Side-chain changes in a minibinder against a nitrite reductase small subunit

The starting design is an 81-residue helical minibinder that lays its second helix across strands and loops of the target, the small subunit of an NAD(P)H nitrite reductase from Bacillota. A structure prediction model supplies every structure and outcome here, so none of it is measured.

Target sequence: MLTKIQVARLDEIDRLGARTVTIGDREVAIFRLSDGTVRALENRCPHKAGRLSEGMVCGAAVHCPLHDWKIDLNSGQVREPDHGQVTVYETEIDEKDGAIYISL

Starting binder: STKKEIRRFVYLIAGLYPEMTEEEMIYNMKVFARRFRKEFKSKEIEKEVKKLFKDKKFREKKEKGDLKSLGKEFKKFLREQ

Backbone model:
Amino acid sequence: MLTKIQVARLDEIDRLGARTVTIGDREVAIFRLSDGTVRALENRCPHKAGRLSEGMVCGAAVHCPLHDWKIDLNSGQVREPDHGQVTVYETEIDEKDGAIYISL
Amino acid sequence: STKKEIRRFVYLIAGLYPEMTEEEMIYNMKVFARRFRKEFKSKEIEKEVKKLFKDKKFREKKEKGDLKSLGKEFKKFLREQ
């Protein structure tokens, strides 16, 4: 059973921006894409723990700020020539008030 | 000047990520400014990025890969931070 947690509101995150939230010992990055949708990922690059929320976004990917590893924001997969995985959290948006929930 | 500094960083980022769109560049310049404590106003970032993305010389350099050496230097800079 997954637990839904409200982590932000849409109006708190600019398009192409990111917001971080800490849940227990996890830091989660919430990216708002140009189409208005959101992606929630573990805020830790698998290489050297770079904070992905501080990375540059291009397309549907973020570039880790430490060594420019490219992480797919949909799948969490590190793109070639590198490899690895970042946890992706399921997201839901309440259309009435813009609340963003993630499932853990 | 702030204007010249913004333009320099736009060139550096475009050298590293030549497929970056105008909207993405505006976002990434704001992220960059916050990360590196640059006092770039959002309005100035937007103005300068829009101007450069309309500039024929800038667009041609991006398409031809003429900014690759700048991108390599920017990558070094990021690693040294």
């Amino acid at each position: 059973m997954l637990t839904k947690i409200q982590v932000a509101r849409l109006d708190e995150i600019d398009r192409l921006g990111a917001r971080t939230v800490t849940i227990g010992d996890r830091e989660v990055a919430i990216f708002r894409l140009s189409d208005g949708t959101v992606r929630a990922l573990e805020n830790r690059c698998p290489h050297k723990a770079g904070r992905l929320s501080e990375g540059m976004v291009c397309g549907a990917a973020v570039h880790c700020p430490l060594h420019d590893w490219k992480i797919d924001l949909n799948s969490g997969q590190v793109r070639e020539p590198d490899h690895g995985q970042v946890t992706v959290y399921e997201t839901e948006i309440d259309e009435k008030d813009g609340a963003i929930y993630i499932s853990l | 000047s702030t204007k010249k500094e913004i333009r320099r960083f736009v060139y550096l980022i475009a050298g590293l990520y030549p497929e970056m769109t105008e909207e993405e560049m505006i976002y990434n310049m704001k992220v960059f400014a916050r990360r590196f404590r640059k006092e770039f106003k959002s309005k100035e970032i937007e103005k300068e990025v829009k101007k450069l993305f309309k500039d024929k010389k800038f667009r041609e350099k991006k398409e031809k890969g003429d900014l690759k050496s700048l991108g390599k230097e920017f990558k070094k800079f990021l690693r040294e931070q």

Along helix 2, the binder's E23, E24 and Y27 gather around target L16, while N28 and F32 meet target M56 and R35 reaches target P65. From the preceding loop, binder Y17 and M20 rest against target H63 and C58 respectively. Binder I13 also touches target M56, and binder K75 forms a salt bridge with target D68. All changes are to the binder, and each step is compared with the running best.

Step 1 is I13V+L16Y in helix 1, where I13 leans on target M56 and the binder's L16 grazes target D68. The pair is predicted to be neutral and is not kept. The shorter valine only brushes M56, the tyrosine still just grazes D68, and binder K75 loses its salt bridge, suggesting that neither weakened contact is essential.

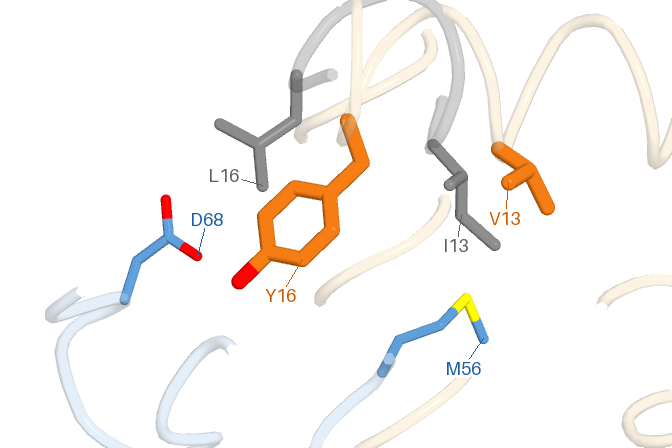
I13V+L16Y near target M56 and D68, with old side chains gray, new ones orange and target residues blue. The close-ups each come from a single predicted structure, whose polar contacts are dashed; the discussion ignores those that don't recur across predictions.

Step 2, L16P+E24K+Y27H, replaces that same leucine and two helix 2 residues. E24 touches target L16 and C58 and hydrogen-bonds to the G59 backbone; Y27 covers target L16, G17 and V57 and bonds to the L16 backbone. The variant ranks far worse, and the model cannot place it reliably. A helix-breaking proline, a reversed charge and a smaller ring are all plausible causes.

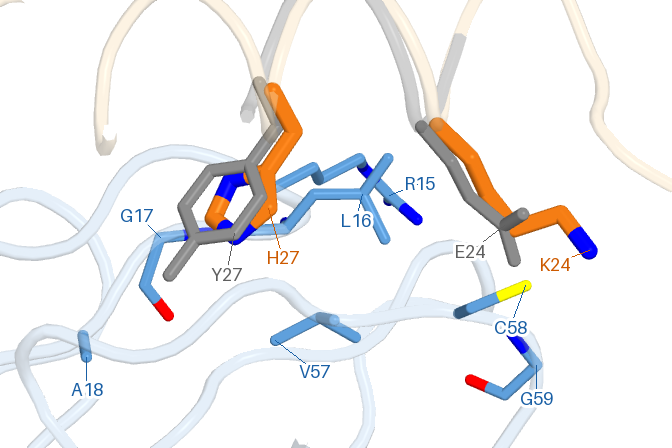
E24K and Y27H laid onto the earlier pose, near target L16, G17, V57, C58 and G59.

Step 3 tries E23D+E24F, on the two glutamates that flank target L16. The prediction is strongly deleterious, with no dependable binding pose. Phenylalanine cannot accept a backbone hydrogen bond as E24 does, though the shorter aspartate may also matter.

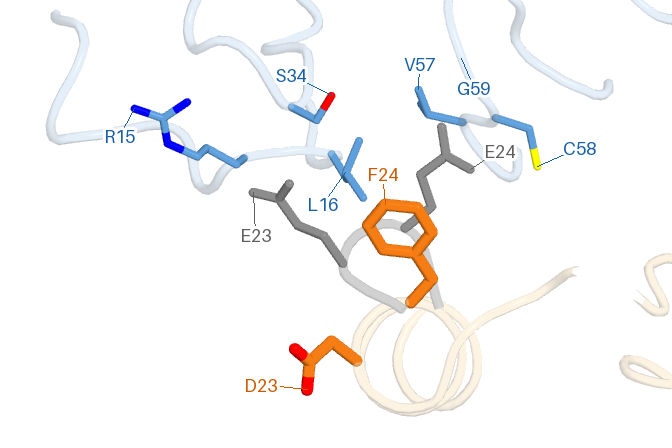
E23D+E24F beside target L16, S34, C58 and G59.

Step 4 is V31I, at a helix 2 position that skims target E54 and G55. It ranks about the same and is left behind. Isoleucine makes the same light contacts, so the extra carbon seems to find nothing to fill. Elsewhere, binder R79 picks up target H67.

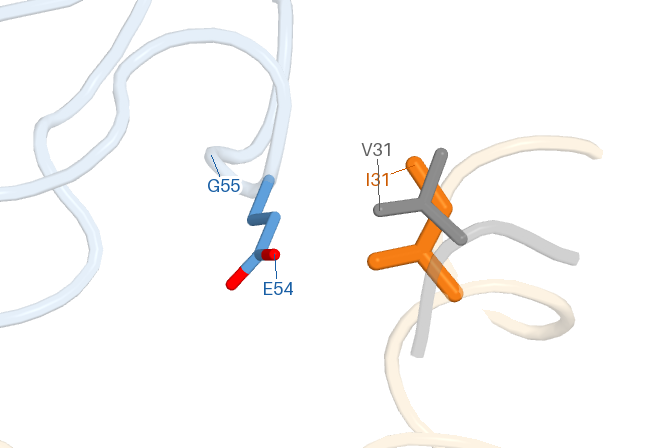
V31I next to target E54 and G55.

Step 5, L16A, trims the binder leucine that grazes target D68. This ranks far better and becomes the running best. Alanine makes no lasting target contact, and binder Y27 even loses its backbone hydrogen bond, so the contacts don't explain the gain. A small, helix-friendly residue may let its neighbors settle, although bulky tyrosine was tolerated in step 1.

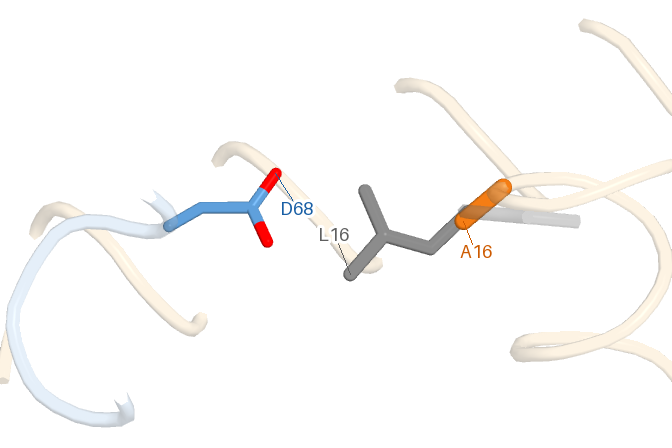
L16A on the binder, with target D68.

Step 6 is Y17K+E19D+E24M. In the running best, Y17 lies against target M56, H63 and D68 and hydrogen-bonds to D68, E19 brushes target C58, and E24 holds the target's G59 backbone. The set is predicted to be strongly deleterious, and no trustworthy pose emerges. Removing an aromatic ring and the side chains behind two hydrogen bonds at once probably costs too much.

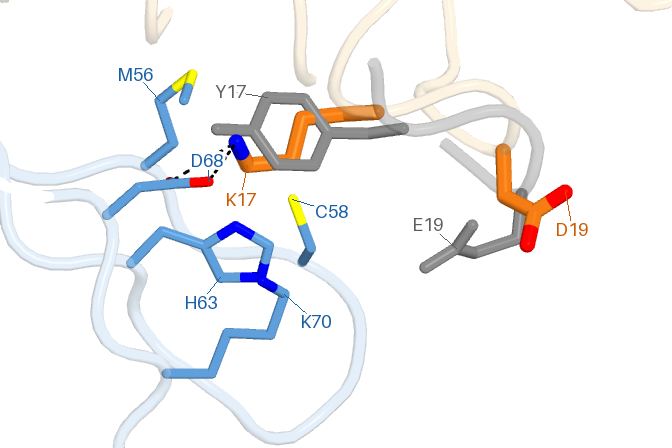
Y17K and E19D near target M56, C58, H63, D68 and K70.

Step 7, Y17F+E19K+E46Q, alters the same two loop residues plus E46, which sits off the interface in helix 3. It ranks worse. Phenylalanine stays on target M56 and H63 and adds C58, but has no hydroxyl to bond with D68, while K19 loses touch with the target. Either the missing bond or the reversed charge could be responsible.

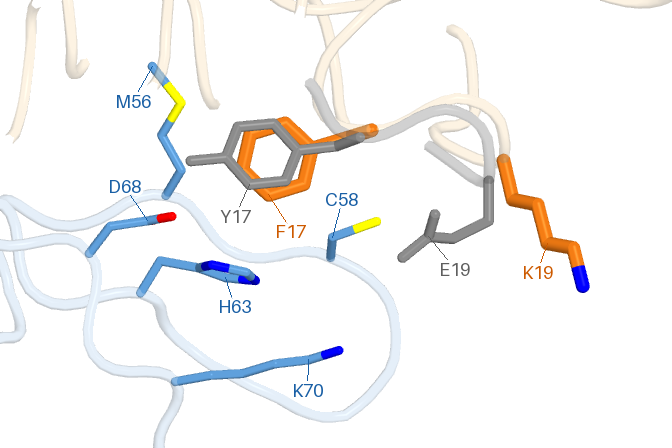
Y17F and E19K with target M56, C58, H63, D68 and K70.

Step 8 makes Y27V+V31H, where Y27 spans target L16, G17 and V57 and V31 now rests on target E54. The predicted effect is deleterious. Of tyrosine's partners, V27 keeps only L16, and H31 hydrogen-bonds to the target's L16 backbone. That bond apparently does not make up for the surface the ring covered.

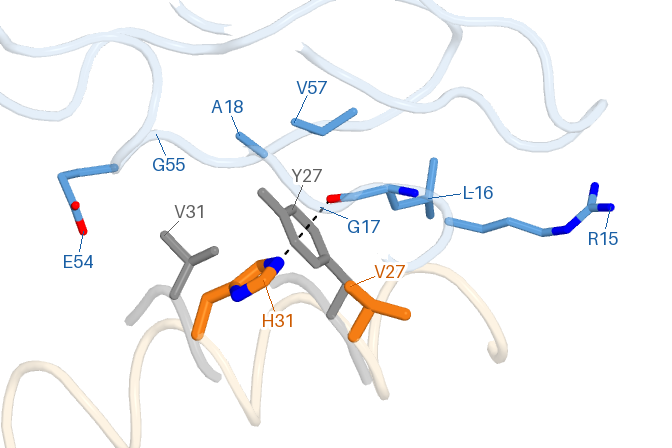
Y27V+V31H among target L16, G17, E54, G55 and V57.

Step 9 is E24W+Y27H+N28F. Besides E24 and Y27 around target L16, it replaces N28, which touches target M56 and hydrogen-bonds to the V57 backbone. The variant ranks worse. The binder shifts, putting W24 on target L16 and G17, H27 on E54 and F28 on P65. Binder R34 gains a salt bridge to target E54, but binder F32 and F74 leave M56. The two lost backbone bonds likely help fix the original position.

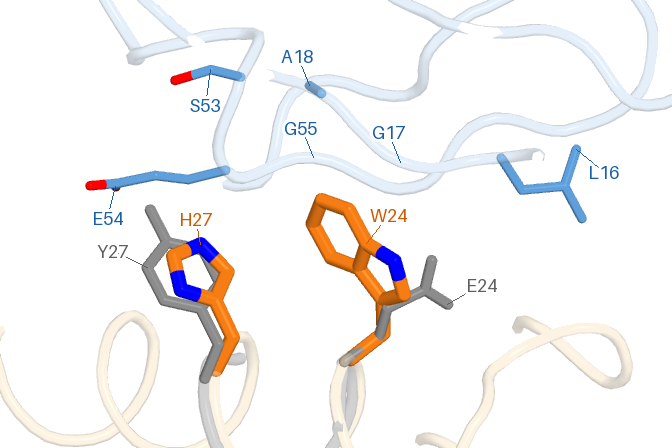
E24W and Y27H near target L16, G17, E54 and G55, with the old binder laid onto the new pose.

Step 10, N28G+R35L+L78E, changes that asparagine, the arginine against target P65, and a helix 5 leucine that grazes P65. It is predicted to be deleterious. G28 only brushes target L16, the other two lose contact, and binder Y27 slips off target G17 and V57. Glycine offers no side chain for the V57 bond and tends to loosen helices, though the losses at P65 may contribute.

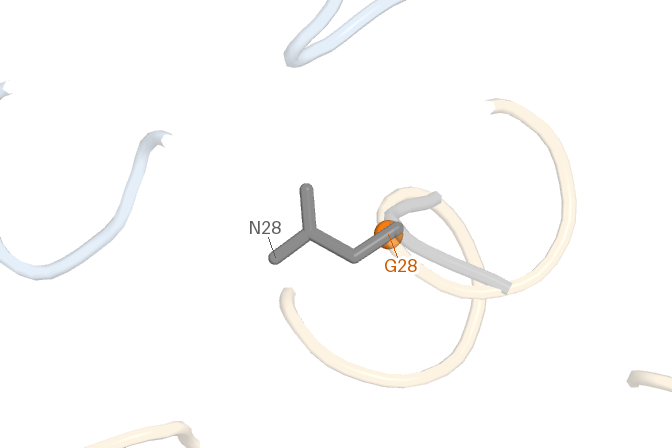
N28G, with the old binder laid onto the new pose and no target residue close enough to draw.

Step 11 is E24I alone, at the glutamate that lies on target L16 and C58 and bonds to G59. It ranks far worse. Isoleucine merely skims target L16 and S34, the C58 and G59 contacts vanish, and binder F74 comes off target M56. This isolates position 24, which appears to need both the reach and the hydrogen-bonding tip of glutamate, consistent with every earlier replacement there.

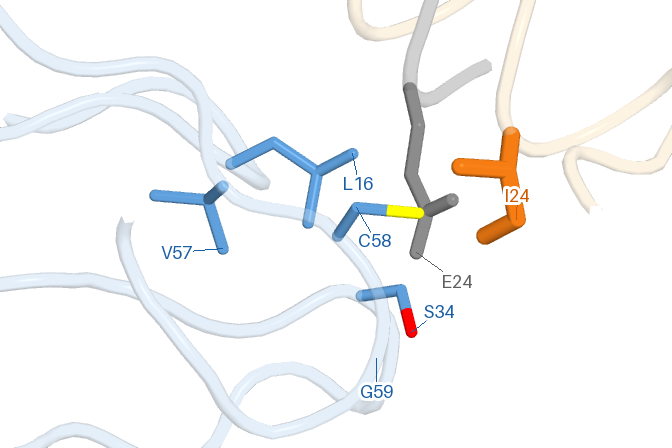
E24I beside target L16, S34, V57, C58 and G59.

Step 12 combines Y17M+R34V+R35E. Y17 bonds to target D68, R34 has no regular partner, and R35 lies on target P65. The outcome is predicted to be strongly deleterious. Methionine keeps target M56 and H63 but not D68, E35 loses P65, and binder Y27, V31 and F74 each shed a contact. Binder E19 gains a salt bridge to target K70, which seems too little to offset losses across the interface.

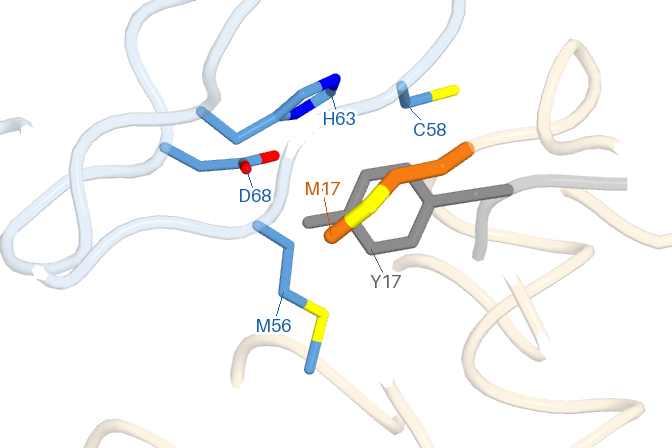
Y17M with target M56, C58, H63 and D68.

Step 13, N28E+F32L+R35T, changes two residues on target M56 and the one on target P65. It ranks far worse, and the model finds no convincing placement. Glutamate is longer than asparagine and cannot donate a hydrogen bond, while the other two changes shrink side chains, so any of them could spoil the fit.

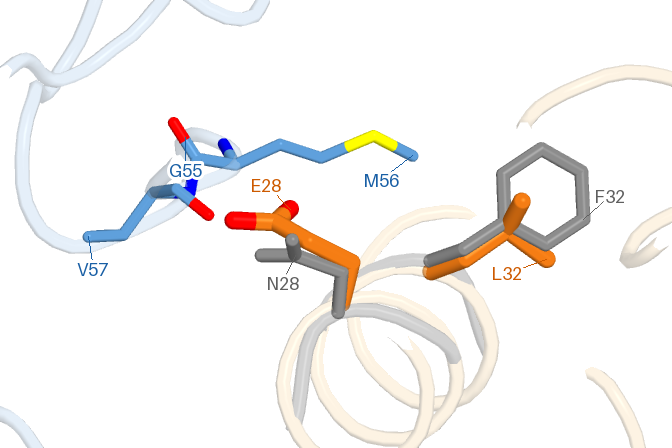
N28E and F32L laid onto the earlier pose, near target G55, M56 and V57.

Step 14 is T2V+K57E, in helices 1 and 4, where neither old residue engages the target. The pair is predicted to be beneficial and becomes the running best. The new residues also stay clear of the target, though binder E23 gains a hydrogen bond to target S34. Any effect is presumably indirect, perhaps through the binder's fold or charge.

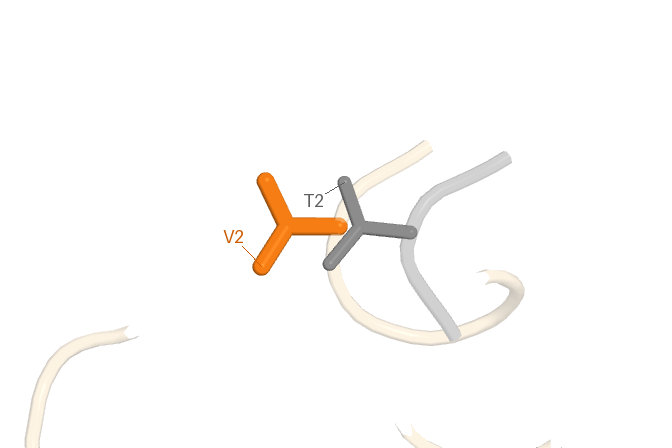
T2V, with no target residue close enough to draw.

Step 15 tests E46Q by itself, away from the interface. It is predicted to be neutral and is not carried forward. Glutamine also stays off the target, and binder F32 loses its contact with target M56. This points to the loop changes as the likelier cause of the drop in step 7.

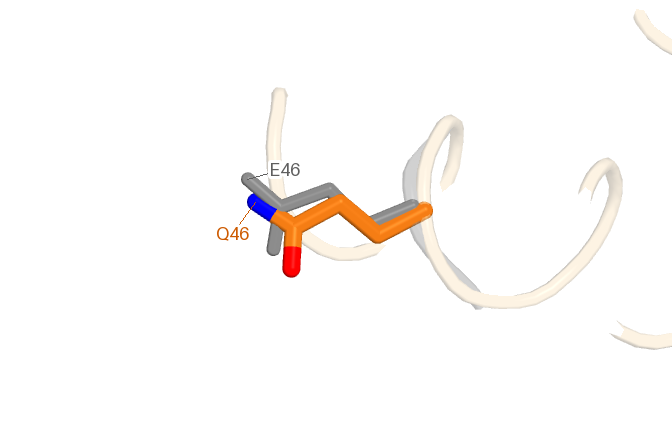
E46Q, with no target residue in drawing range.

Step 16 is F9W+Y11R+M20F. The first two are helix 1 positions without target partners, and M20 rests on target C58. This ranks better and becomes the running best. W9 and R11 stay off the target, while F20 covers both C58 and M56. Binder Y17 gives up target M56, V31 leaves target E54, and the new E23 bond disappears. A broad ring suits those two sulfur-containing side chains and may explain the gain, but M20F is not tested alone.

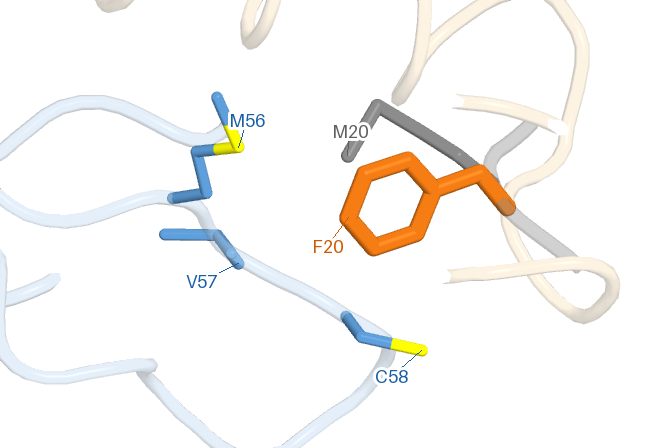
M20F beside target M56, V57 and C58.

Step 17, I13Q+F32Q+F74A, replaces three hydrophobic residues around target M56, with F32 firmly against it and the others touching lightly. The variant ranks far worse. Only Q32 still grazes M56, and binder Y27 loses target V57; a few contacts appear elsewhere. Polar or tiny side chains probably shelter the methionine poorly and may weaken the binder's core too.

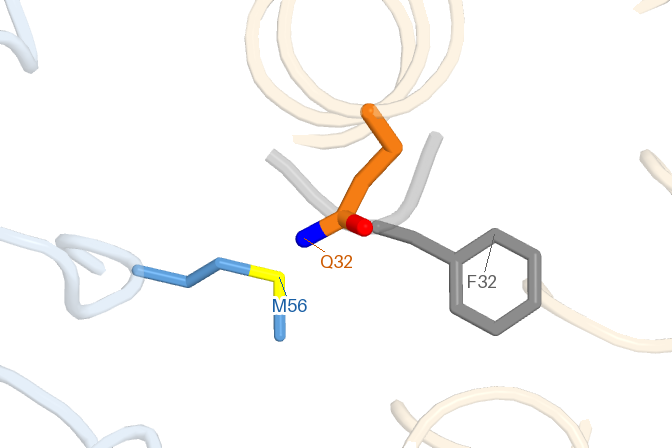
F32Q next to target M56.

Step 18 is L70F, at a helix 5 position with no regular target contact. The ranking is essentially unchanged, so the running best stays. Phenylalanine does not engage the target either, and the binder seems to accommodate the extra bulk.

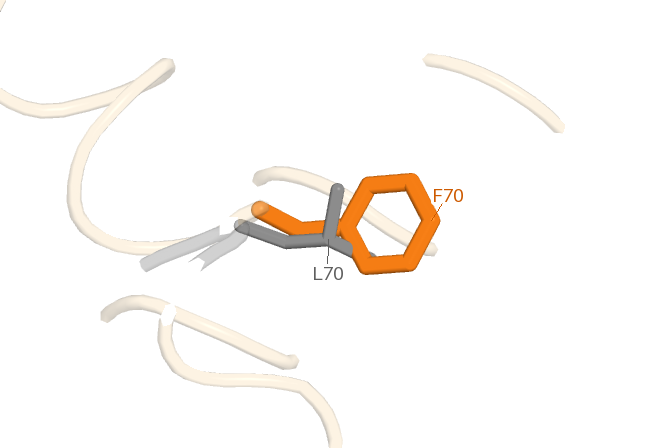
L70F, with no target residue near enough to show.

Step 19 is E19K+E46Q+K47E. E19 now lies against target C58, while the two helix 3 residues are off the interface. The prediction is strongly deleterious, with no reliable pose. Since E46Q alone was neutral, suspicion falls on the charge reversals. E19K also featured in step 7 and might be repelled by target K70, but K47E cannot be excluded.

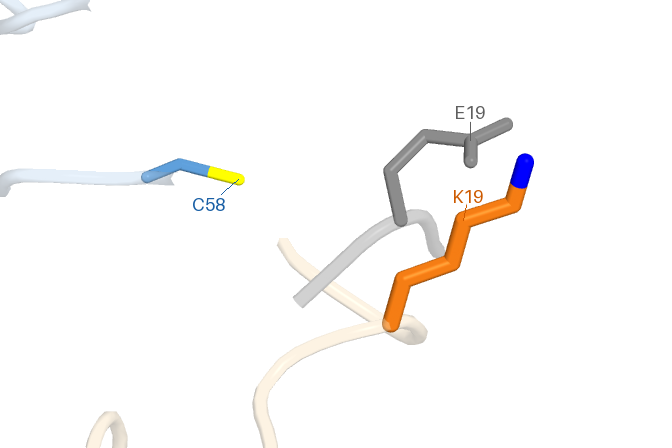
E19K beside target C58.

The overall best is the step 16 design, carrying T2V+F9W+Y11R+L16A+M20F+K57E. It ranks far better than the start, and its predicted interface is confident.

Final binder: SVKKEIRRWVRLIAGAYPEFTEEEMIYNMKVFARRFRKEFKSKEIEKEVKKLFKDKEFREKKEKGDLKSLGKEFKKFLREQ

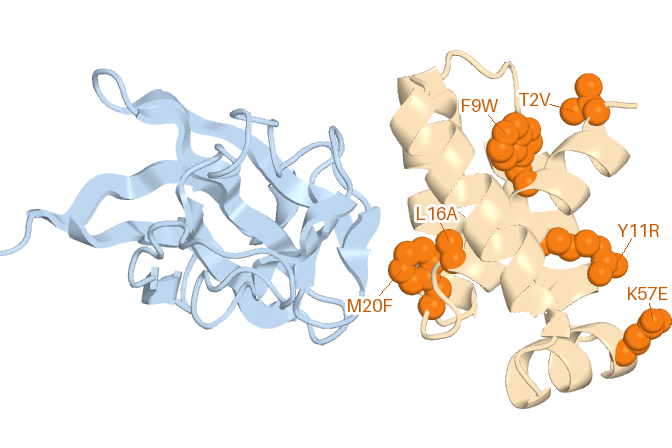
The final complex, with the target pale blue, the binder pale orange and side chains that differ from the start as orange spheres.

For this target, the predictions favor hydrophobic cover over its M56 and C58, edged by polar side chains that reach its backbone. Binder F20, V31 and F32 supply the cover. The clearest single requirement is glutamate at binder position 24, lying along target L16 and C58 and bonding to G59. Grouped changes also support keeping asparagine at 28 for the target's V57 backbone, tyrosine at 17 for target H63 and D68, and tyrosine at 27 across target L16, G17 and V57. The same goes for glutamate at 19 by target C58 and arginine at 35, which ends up bonding to the target's P65 backbone. At binder position 16, alanine is favored even without a target contact.

The predictions argue against hydrophobic replacements for binder E24, stripping the hydrogen-bonding groups from Y17 or N28, and swapping the residues around target M56 for polar or tiny ones. New contacts elsewhere do not rescue any variant that gives these features up.